# A nanobody on a biotin-dependent enzyme from Rikenellaceae

The surface covered by the nanobody was made of short strands and adjoining loops, where leucine, tyrosine and histidine side chains lay among acids and lysines. It belonged to a biotin-dependent enzyme from Rikenellaceae, possibly a single domain of it. All structures and binding effects described here were inferred by computation, and none was observed experimentally.

Target sequence: MSKKEELNPDYTTFIIDDTKYETIVPTKVSNRKAWERPNPNMITSFLPGTILELYVKEGDVVKAGDKLLLFEAMKMHTAITAPFDATVKAIKISTGDKVPKGELLIELK

Starting nanobody: QVQLQESGGGLVQAGGSLRLSCAASGSIPARYAMTWYRQAPGKQREWVATMFSGGSTRYASSVEGRFTLSRDNAKNTVYLQMNSLKPEDTAVYYCNLGTRRDDYWGQGTQVTVSS

The predicted pose of the binder on its target:
């Protein structure tokens, strides 16, 4: 039970840019660009980890909250979910792949 | 549209073995994660082990080396072989099938390990 809620959260609705900028608590207007996602259709890893399961294929229509994949990082299994209604344009990874932080996993359209 | 049936629980002395089964029926998607959780009285449910649709497995550190997942694809059934059981393994064991949109749960099967 201790990990159940961590496996199902809407965790992937949040994407943060490079650590060069402040990521959570901006104090100046000039730092606001660090909060913008480069492309909200590009689903990237926020930690290094392993792709455990893919729930979608290219061309699938998904709703916000649908699980796209299951990801293992720091001994935790986390579902990466669709941030909005979309179609899966491309899948850049396969089950078993180890990916670094910031790796493009799935492109939406 | 998926139903899960757990079985194989019971009473066993410490050091003994049990094999749990989680049989899935209905419209099972090709991609899923089949997970065992357990919950002891007064405690939060904890993750035990997961088998992914491609056959790979992951185990909680408290059970690794003692518990083994296996699968019979013809029966859509995942097994949890539990060896070297300890009193702290006493819990209701639940199976979960995680899919794109849903999490399906069985009713649970009681495992009791006496000292």

Residues are numbered sequentially along each chain, not by an antibody scheme. Every mutation was made in the binder, on the running best, and target residues are identified as such.

## The target's Lys67 loop and His77 strand

Round 1 combined Thr99→Asp and Arg100→Met, for a predicted loss. In CDR3, the backbone of Thr99 had hydrogen-bonded to target Lys67, while Arg100 had formed a salt bridge with target Asp60 and lain against Val56 and Asp66. Methionine cannot keep that bridge, but the variant could not be placed reliably, so the cause stayed uncertain.

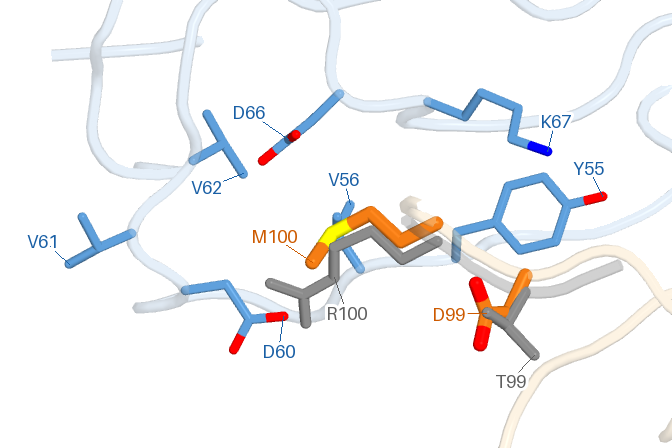
Arg100→Met and Thr99→Asp near target Val56, Asp60, Asp66 and Lys67, with old side chains gray, new ones orange and target residues blue. These views use one predicted model apiece and draw its polar contacts as dashes; the text follows the consensus of the predictions, so the two can differ.

In round 2, Thr50→Asn, Arg58→Tyr, Thr99→Met and Asp103→Ser were strongly disfavored by the calculation. Arg58 in CDR2 had paired with target Glu72, and Asp103 in CDR3 with target Lys67. Removing these charges may have mattered, although no dependable model of the complex emerged. The starting design remained the running best.

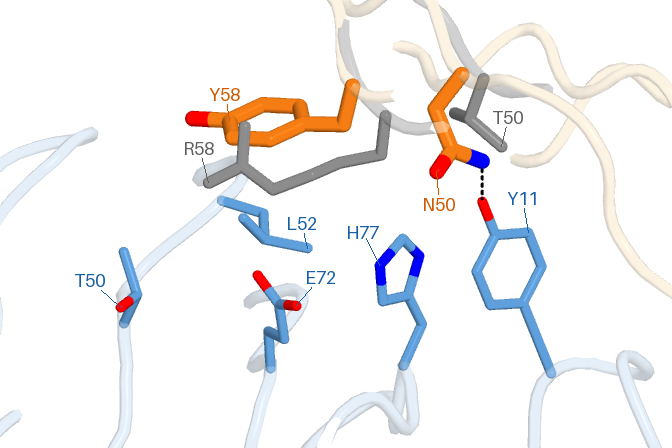
Arg58→Tyr and Thr50→Asn near target Leu52, Glu72 and His77.

Round 3 introduced Ala33→Val and Arg58→Asp, and produced a large predicted gain. The binder shifted on the target. In CDR1, where alanine had hardly reached the surface, Val33 rested against target Glu53, Tyr55 and Leu70. Asp58 gave up the bridge to target Glu72 for one to Lys75 and a hydrogen bond to His77. Better filling and the new pairing apparently outweighed having an acid close to Glu72. Both mutations were carried forward, their separate shares unknown.

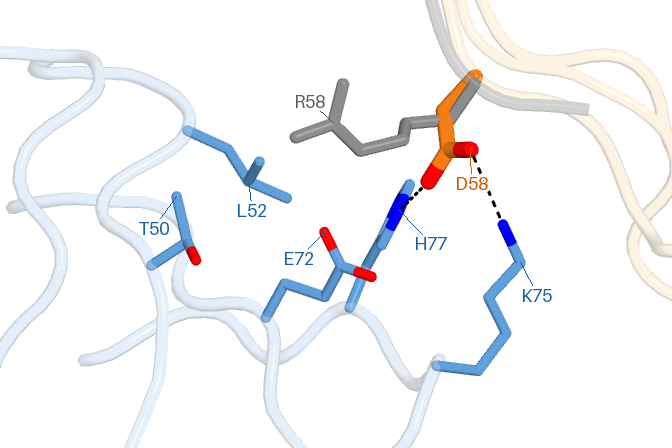
Arg58→Asp among target Glu72, Lys75 and His77.

With Thr50→Ile, Phe52→Ala and Thr99→Asp in round 4, predicted binding was improved. Ile50 in CDR2 lay against target His77, which threonine had only grazed. Phe52 had covered target Leu52 and Leu70, whereas the small Ala52 met Glu53. Asp99 kept the backbone bond to target Lys67. Framework residues Trp47 and Glu64 also engaged target Lys75, suggesting that CDR2 and its surroundings had settled more snugly. This variant became the running best.

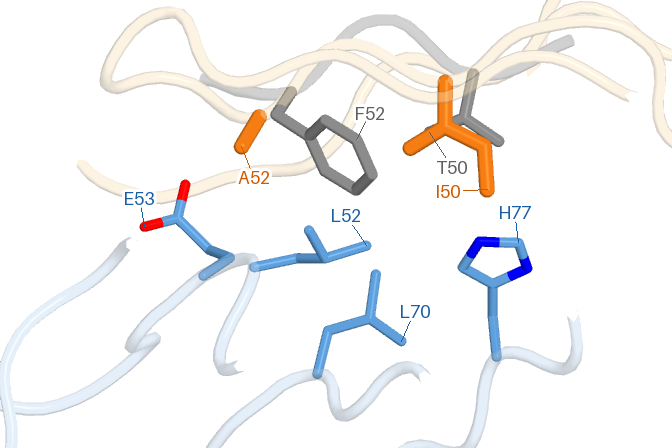
Phe52→Ala and Thr50→Ile beside target Leu52, Glu53, Leu70 and His77.

## The target's Glu53 strand and its neighbors

Round 5 tested Ala52→Val, Ser53→Ala and Arg100→Thr, which brought a large predicted loss. Val52 added contact with target Leu52, but Ala53 lost the hydrogen bonds that serine had made to target Glu53. Thr100 kept its backbone bond to target Lys67 while losing arginine's contacts with Val56, Asp60 and Asp66. Either deficit could have contributed.

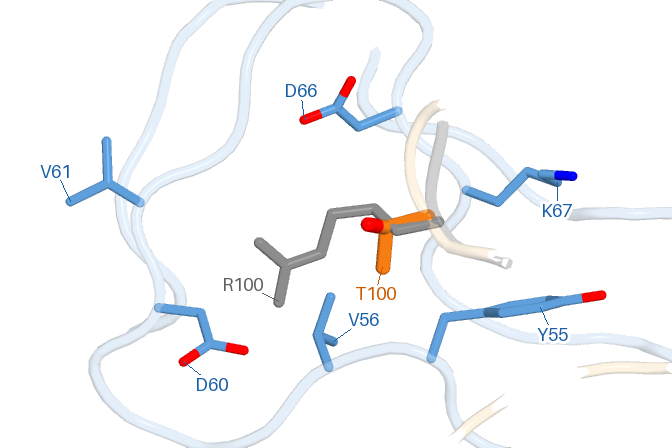
Arg100→Thr near target Val56, Asp60, Asp66 and Lys67.

After Tyr32→Asp and Asp99→Thr in round 6, predicted binding was essentially unchanged, and neither was kept. Position 32 in CDR1 only brushed the target with either side chain. Position 99 bound target Lys67 through its backbone, which probably explains why threonine could stand in for aspartate.

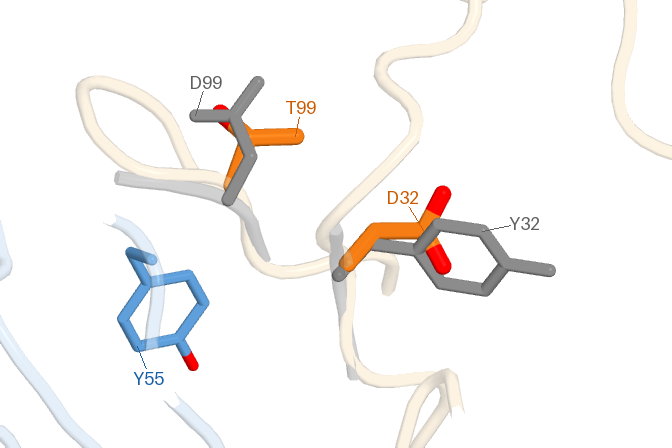
Asp99→Thr and Tyr32→Asp with target Tyr55, the old binder laid onto the new pose.

In round 7, Tyr32→Gly and Asp58→Leu were predicted to destabilize the complex greatly. Leu58 touched target Glu72 but lost aspartate's links to Lys75 and His77, and the backbone of binder Tyr59 let go of target Lys75 too. Relieving the like-charge approach to Glu72 seemed poor compensation, though Gly32, which made no lasting contact, may also have loosened CDR1.

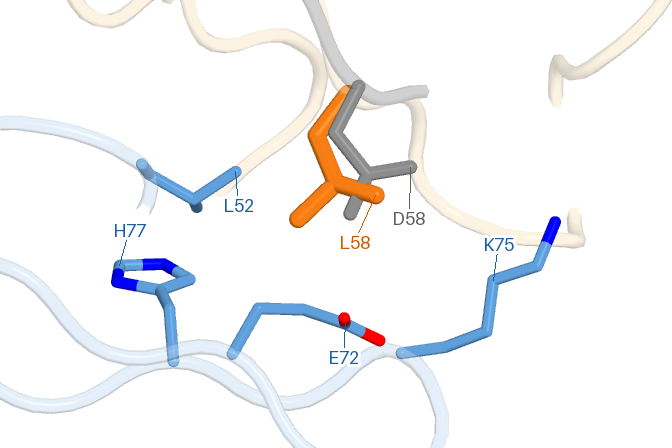
Asp58→Leu near target Glu72, Lys75 and His77.

Round 8 paired Tyr32→Phe with Ile50→Thr, and predicted affinity was lower. Phe32 skimmed target Glu53 and Tyr55 as tyrosine had, and Thr50 still met target His77. The contacts did not explain the decline, although threonine offers the histidine ring less nonpolar surface than isoleucine does.

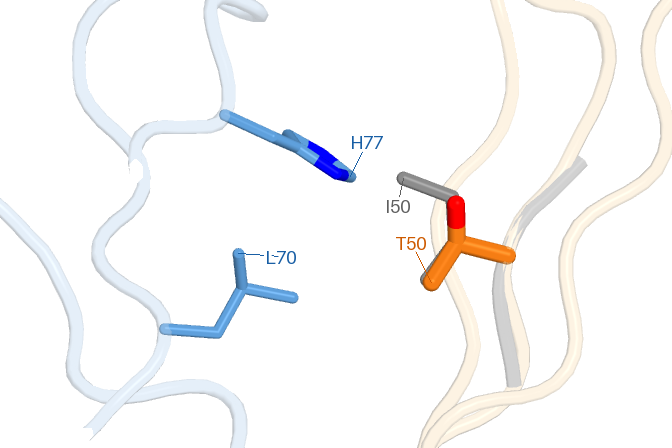
Ile50→Thr beside target Leu70 and His77.

## Across the face, from target Asp66 to Glu53

For Ser53→Asn and Arg101→Ile in round 9, predicted binding was sharply reduced. Asn53 kept the backbone bond to target Glu53 but not the bond from serine's hydroxyl. Ile101 scarcely reached target Asp66, with which arginine had formed a salt bridge. Both acids thus lost a side-chain partner, a plausible source of the loss.

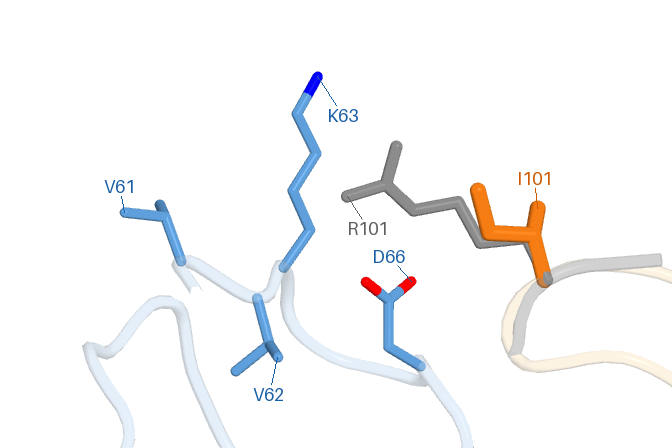
Arg101→Ile near target Val62, Lys63 and Asp66.

Round 10 brought together Ile50→Ser, Gly98→Met and Asp102→Leu, with a large predicted loss. Ile50 had covered target His77, while Gly98 and Asp102 in CDR3 had lain at the fringe of target Lys67. Greasy side chains may have suited that charged neighbor poorly, but the variant's position was too uncertain to tell.

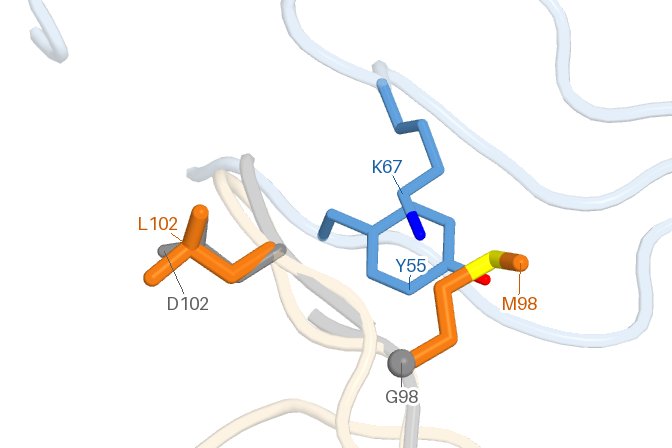
Gly98→Met and Asp102→Leu near target Tyr55 and Lys67, the variant laid onto the earlier design's pose.

The calculation strongly disfavored Val33→Asn and Ala52→His in round 11. Valine had fitted against target Tyr55 and Leu70, and alanine against Glu53. A polar amide on that largely nonpolar patch, with a ring added nearby, could have spoiled the fit; no reliable arrangement was found.

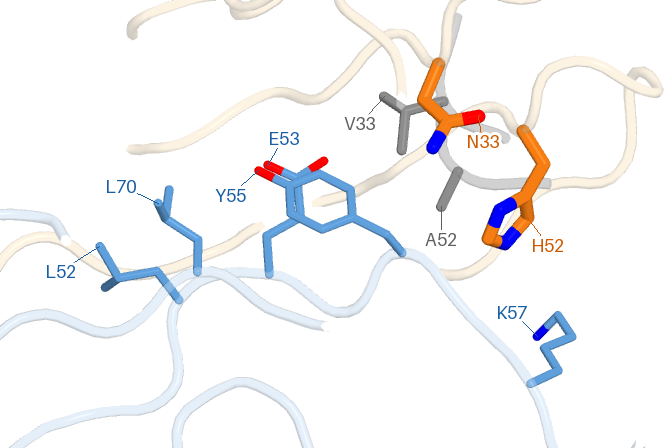
Val33→Asn and Ala52→His near target Leu52, Glu53, Tyr55 and Leu70.

In round 12, Ser53→Arg and Gly98→Leu left predicted affinity much lower. Arginine might seem a natural partner for target Glu53, but serine had bound it at close range through both backbone and hydroxyl, an arrangement a long side chain may not reproduce. Leucine also added bulk near target Tyr55 and Lys67. Without a trustworthy model, the effects could not be separated.

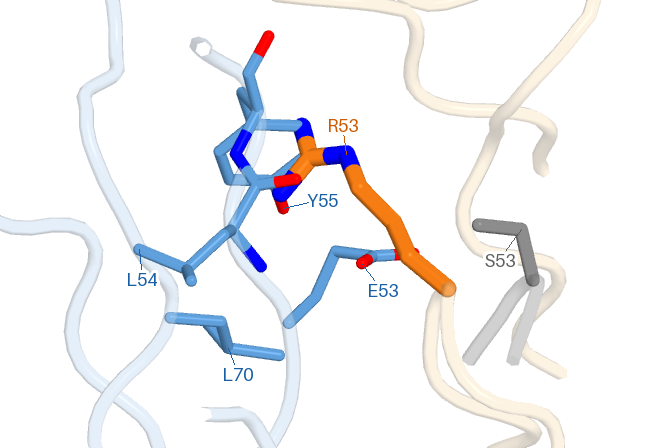
Ser53→Arg near target Glu53, Leu54 and Tyr55, the variant laid onto the earlier design's pose.

Round 13 made the mutations Arg31→Asn, Gly98→Tyr, Arg101→Thr and Asp102→Ser, which were predicted to destabilize the complex severely. Arg31 in CDR1 had hydrogen-bonded to the backbone of target Leu54 and leaned on Tyr55, and Arg101 had paired with target Asp66. Shorter, neutral replacements probably lacked the reach and charge for those roles, though the binding mode was unresolved.

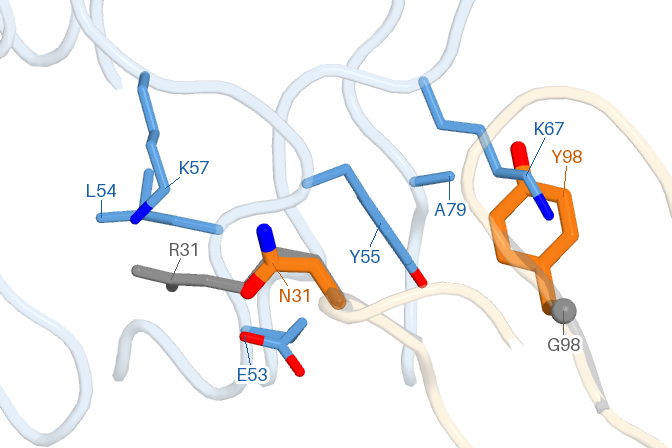
Arg31→Asn and Gly98→Tyr near target Leu54, Tyr55 and Lys67, the variant laid onto the earlier design's pose.

A large predicted loss followed Ile50→Ser and Gly54→His in round 14. Serine largely withdrew from target His77, in keeping with a preference for nonpolar bulk at position 50. His54 in CDR2, like the glycine before it, made only glancing contact with target Glu53, so any cost there was not evident from the contacts. The round 4 design was still the running best.

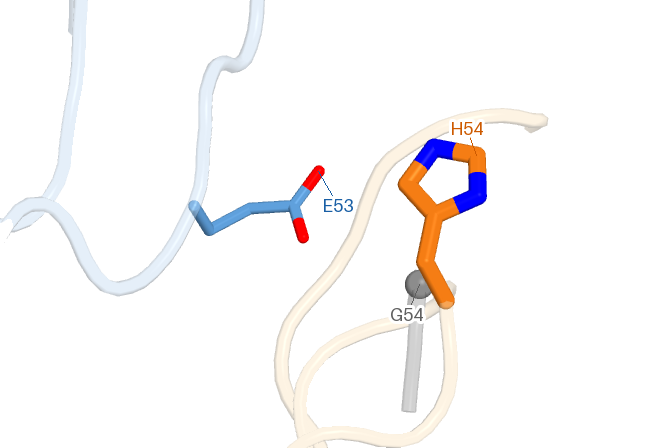
Gly54→His beside target Glu53.

## The target's lysines and the surface between them

Round 15 combined Tyr32→His, Gly98→Glu, Arg100→Met and Asp102→Asn, and was favored by the calculation. Glu98 lay along target Lys67 and formed a salt bridge with it, while binder Asp103 lost its own. An acid plausibly suited this site better than the uncharged side chains tried earlier. Met100 gave up the bridge to target Asp60 but kept the contacts with Val56 and Asp66 and the backbone bond to Lys67. His32 and Asn102 stayed peripheral.

All four were carried forward, with no single one shown to be responsible. The new running best contained both mutations of round 1, so their predicted effect evidently depended on the surrounding residues.

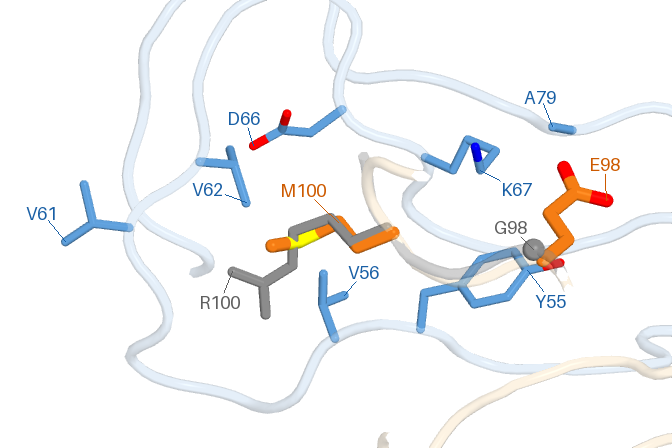
Arg100→Met and Gly98→Glu near target Val56, Asp66 and Lys67.

In round 16, Arg31→Val, Val33→Met, Ser53→Phe and Asp103→Tyr greatly reduced predicted binding. Valine could not replace the hydrogen bonds from Arg31 to the backbone of target Leu54 and Val56, nor phenylalanine the hydroxyl bond from Ser53 to target Glu53. Met33 may also have crowded the space that valine had filled. These remained inferences, since the variant found no well-defined position.

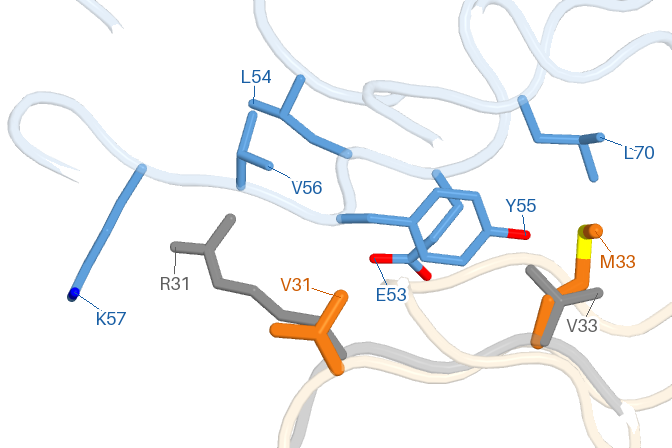
Arg31→Val and Val33→Met near target Leu54, Tyr55, Val56 and Leu70, the variant laid onto the earlier design's pose.

Round 17 tried Ala52→Phe, Asp58→Arg and Asp99→Ala, for a large predicted loss. Phe52 regained target Leu52 and Arg58 regained target Glu72, as in the starting design, while Ala99 kept the backbone bond to target Lys67. However, Asp58's bridge to target Lys75 was gone, Trp47 also left that lysine, and Val33 parted from target Leu70. The restored contacts appeared to compete with a better fit.

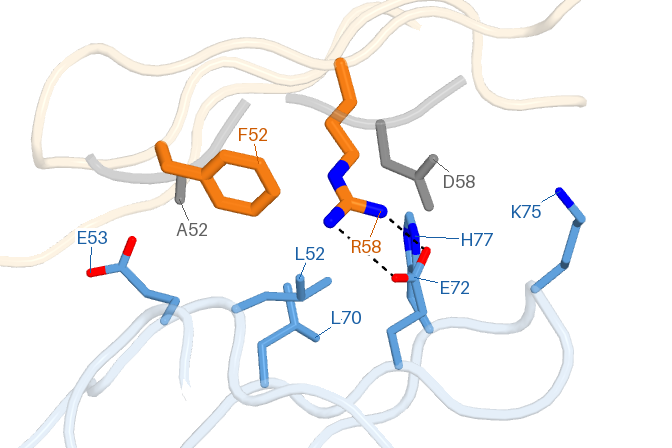
Asp58→Arg and Ala52→Phe among target Leu52, Leu70, Glu72, Lys75 and His77.

## What the target asks of a binder

The best design overall came from round 15. Its predicted affinity was much higher than that of the starting nanobody, and its interface was modelled with confidence.

Best design: QVQLQESGGGLVQAGGSLRLSCAASGSIPARHVMTWYRQAPGKQREWVAIMASGGSTDYASSVEGRFTLSRDNAKNTVYLQMNSLKPEDTAVYYCNLEDMRNDYWGQGTQVTVSS

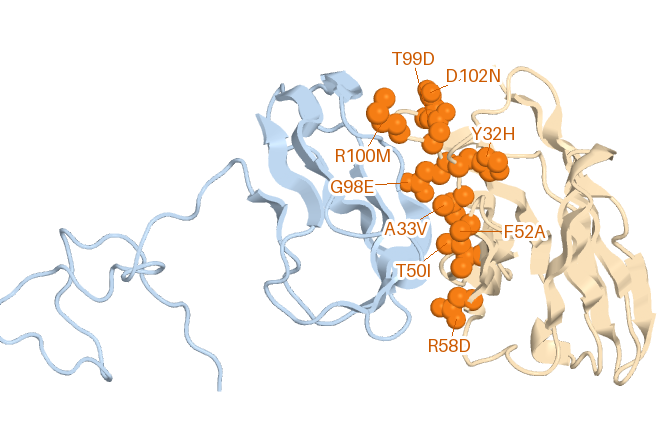
The whole final complex, with the target pale blue, the binder pale orange and side chains that differ from the start as orange spheres.

The predictions favored an acid facing each of two target lysines: Asp58 at Lys75, supported by Trp47, Tyr59 and Glu64, and Glu98 at Lys67. Between them, they favored branched nonpolar side chains, with Val33 on target Tyr55 and Leu70 and Ile50 on target His77, alongside a small residue at binder position 52. Arg31 served the target backbone at Leu54 and Val56, Ser53 served target Glu53, and Arg101 served target Asp66. Position 99 worked through its backbone and accepted aspartate or threonine, while position 100 could be arginine or methionine, both long enough to reach target Val56.

Because mutations always came in groups, these preferences were inferred from combinations. The predictions argued against replacing Arg31, Ser53 or Arg101, putting small polar residues at position 50, enlarging position 52, or placing uncharged bulk at position 98. They also argued against giving up the acid at position 58, even to form a salt bridge with target Glu72.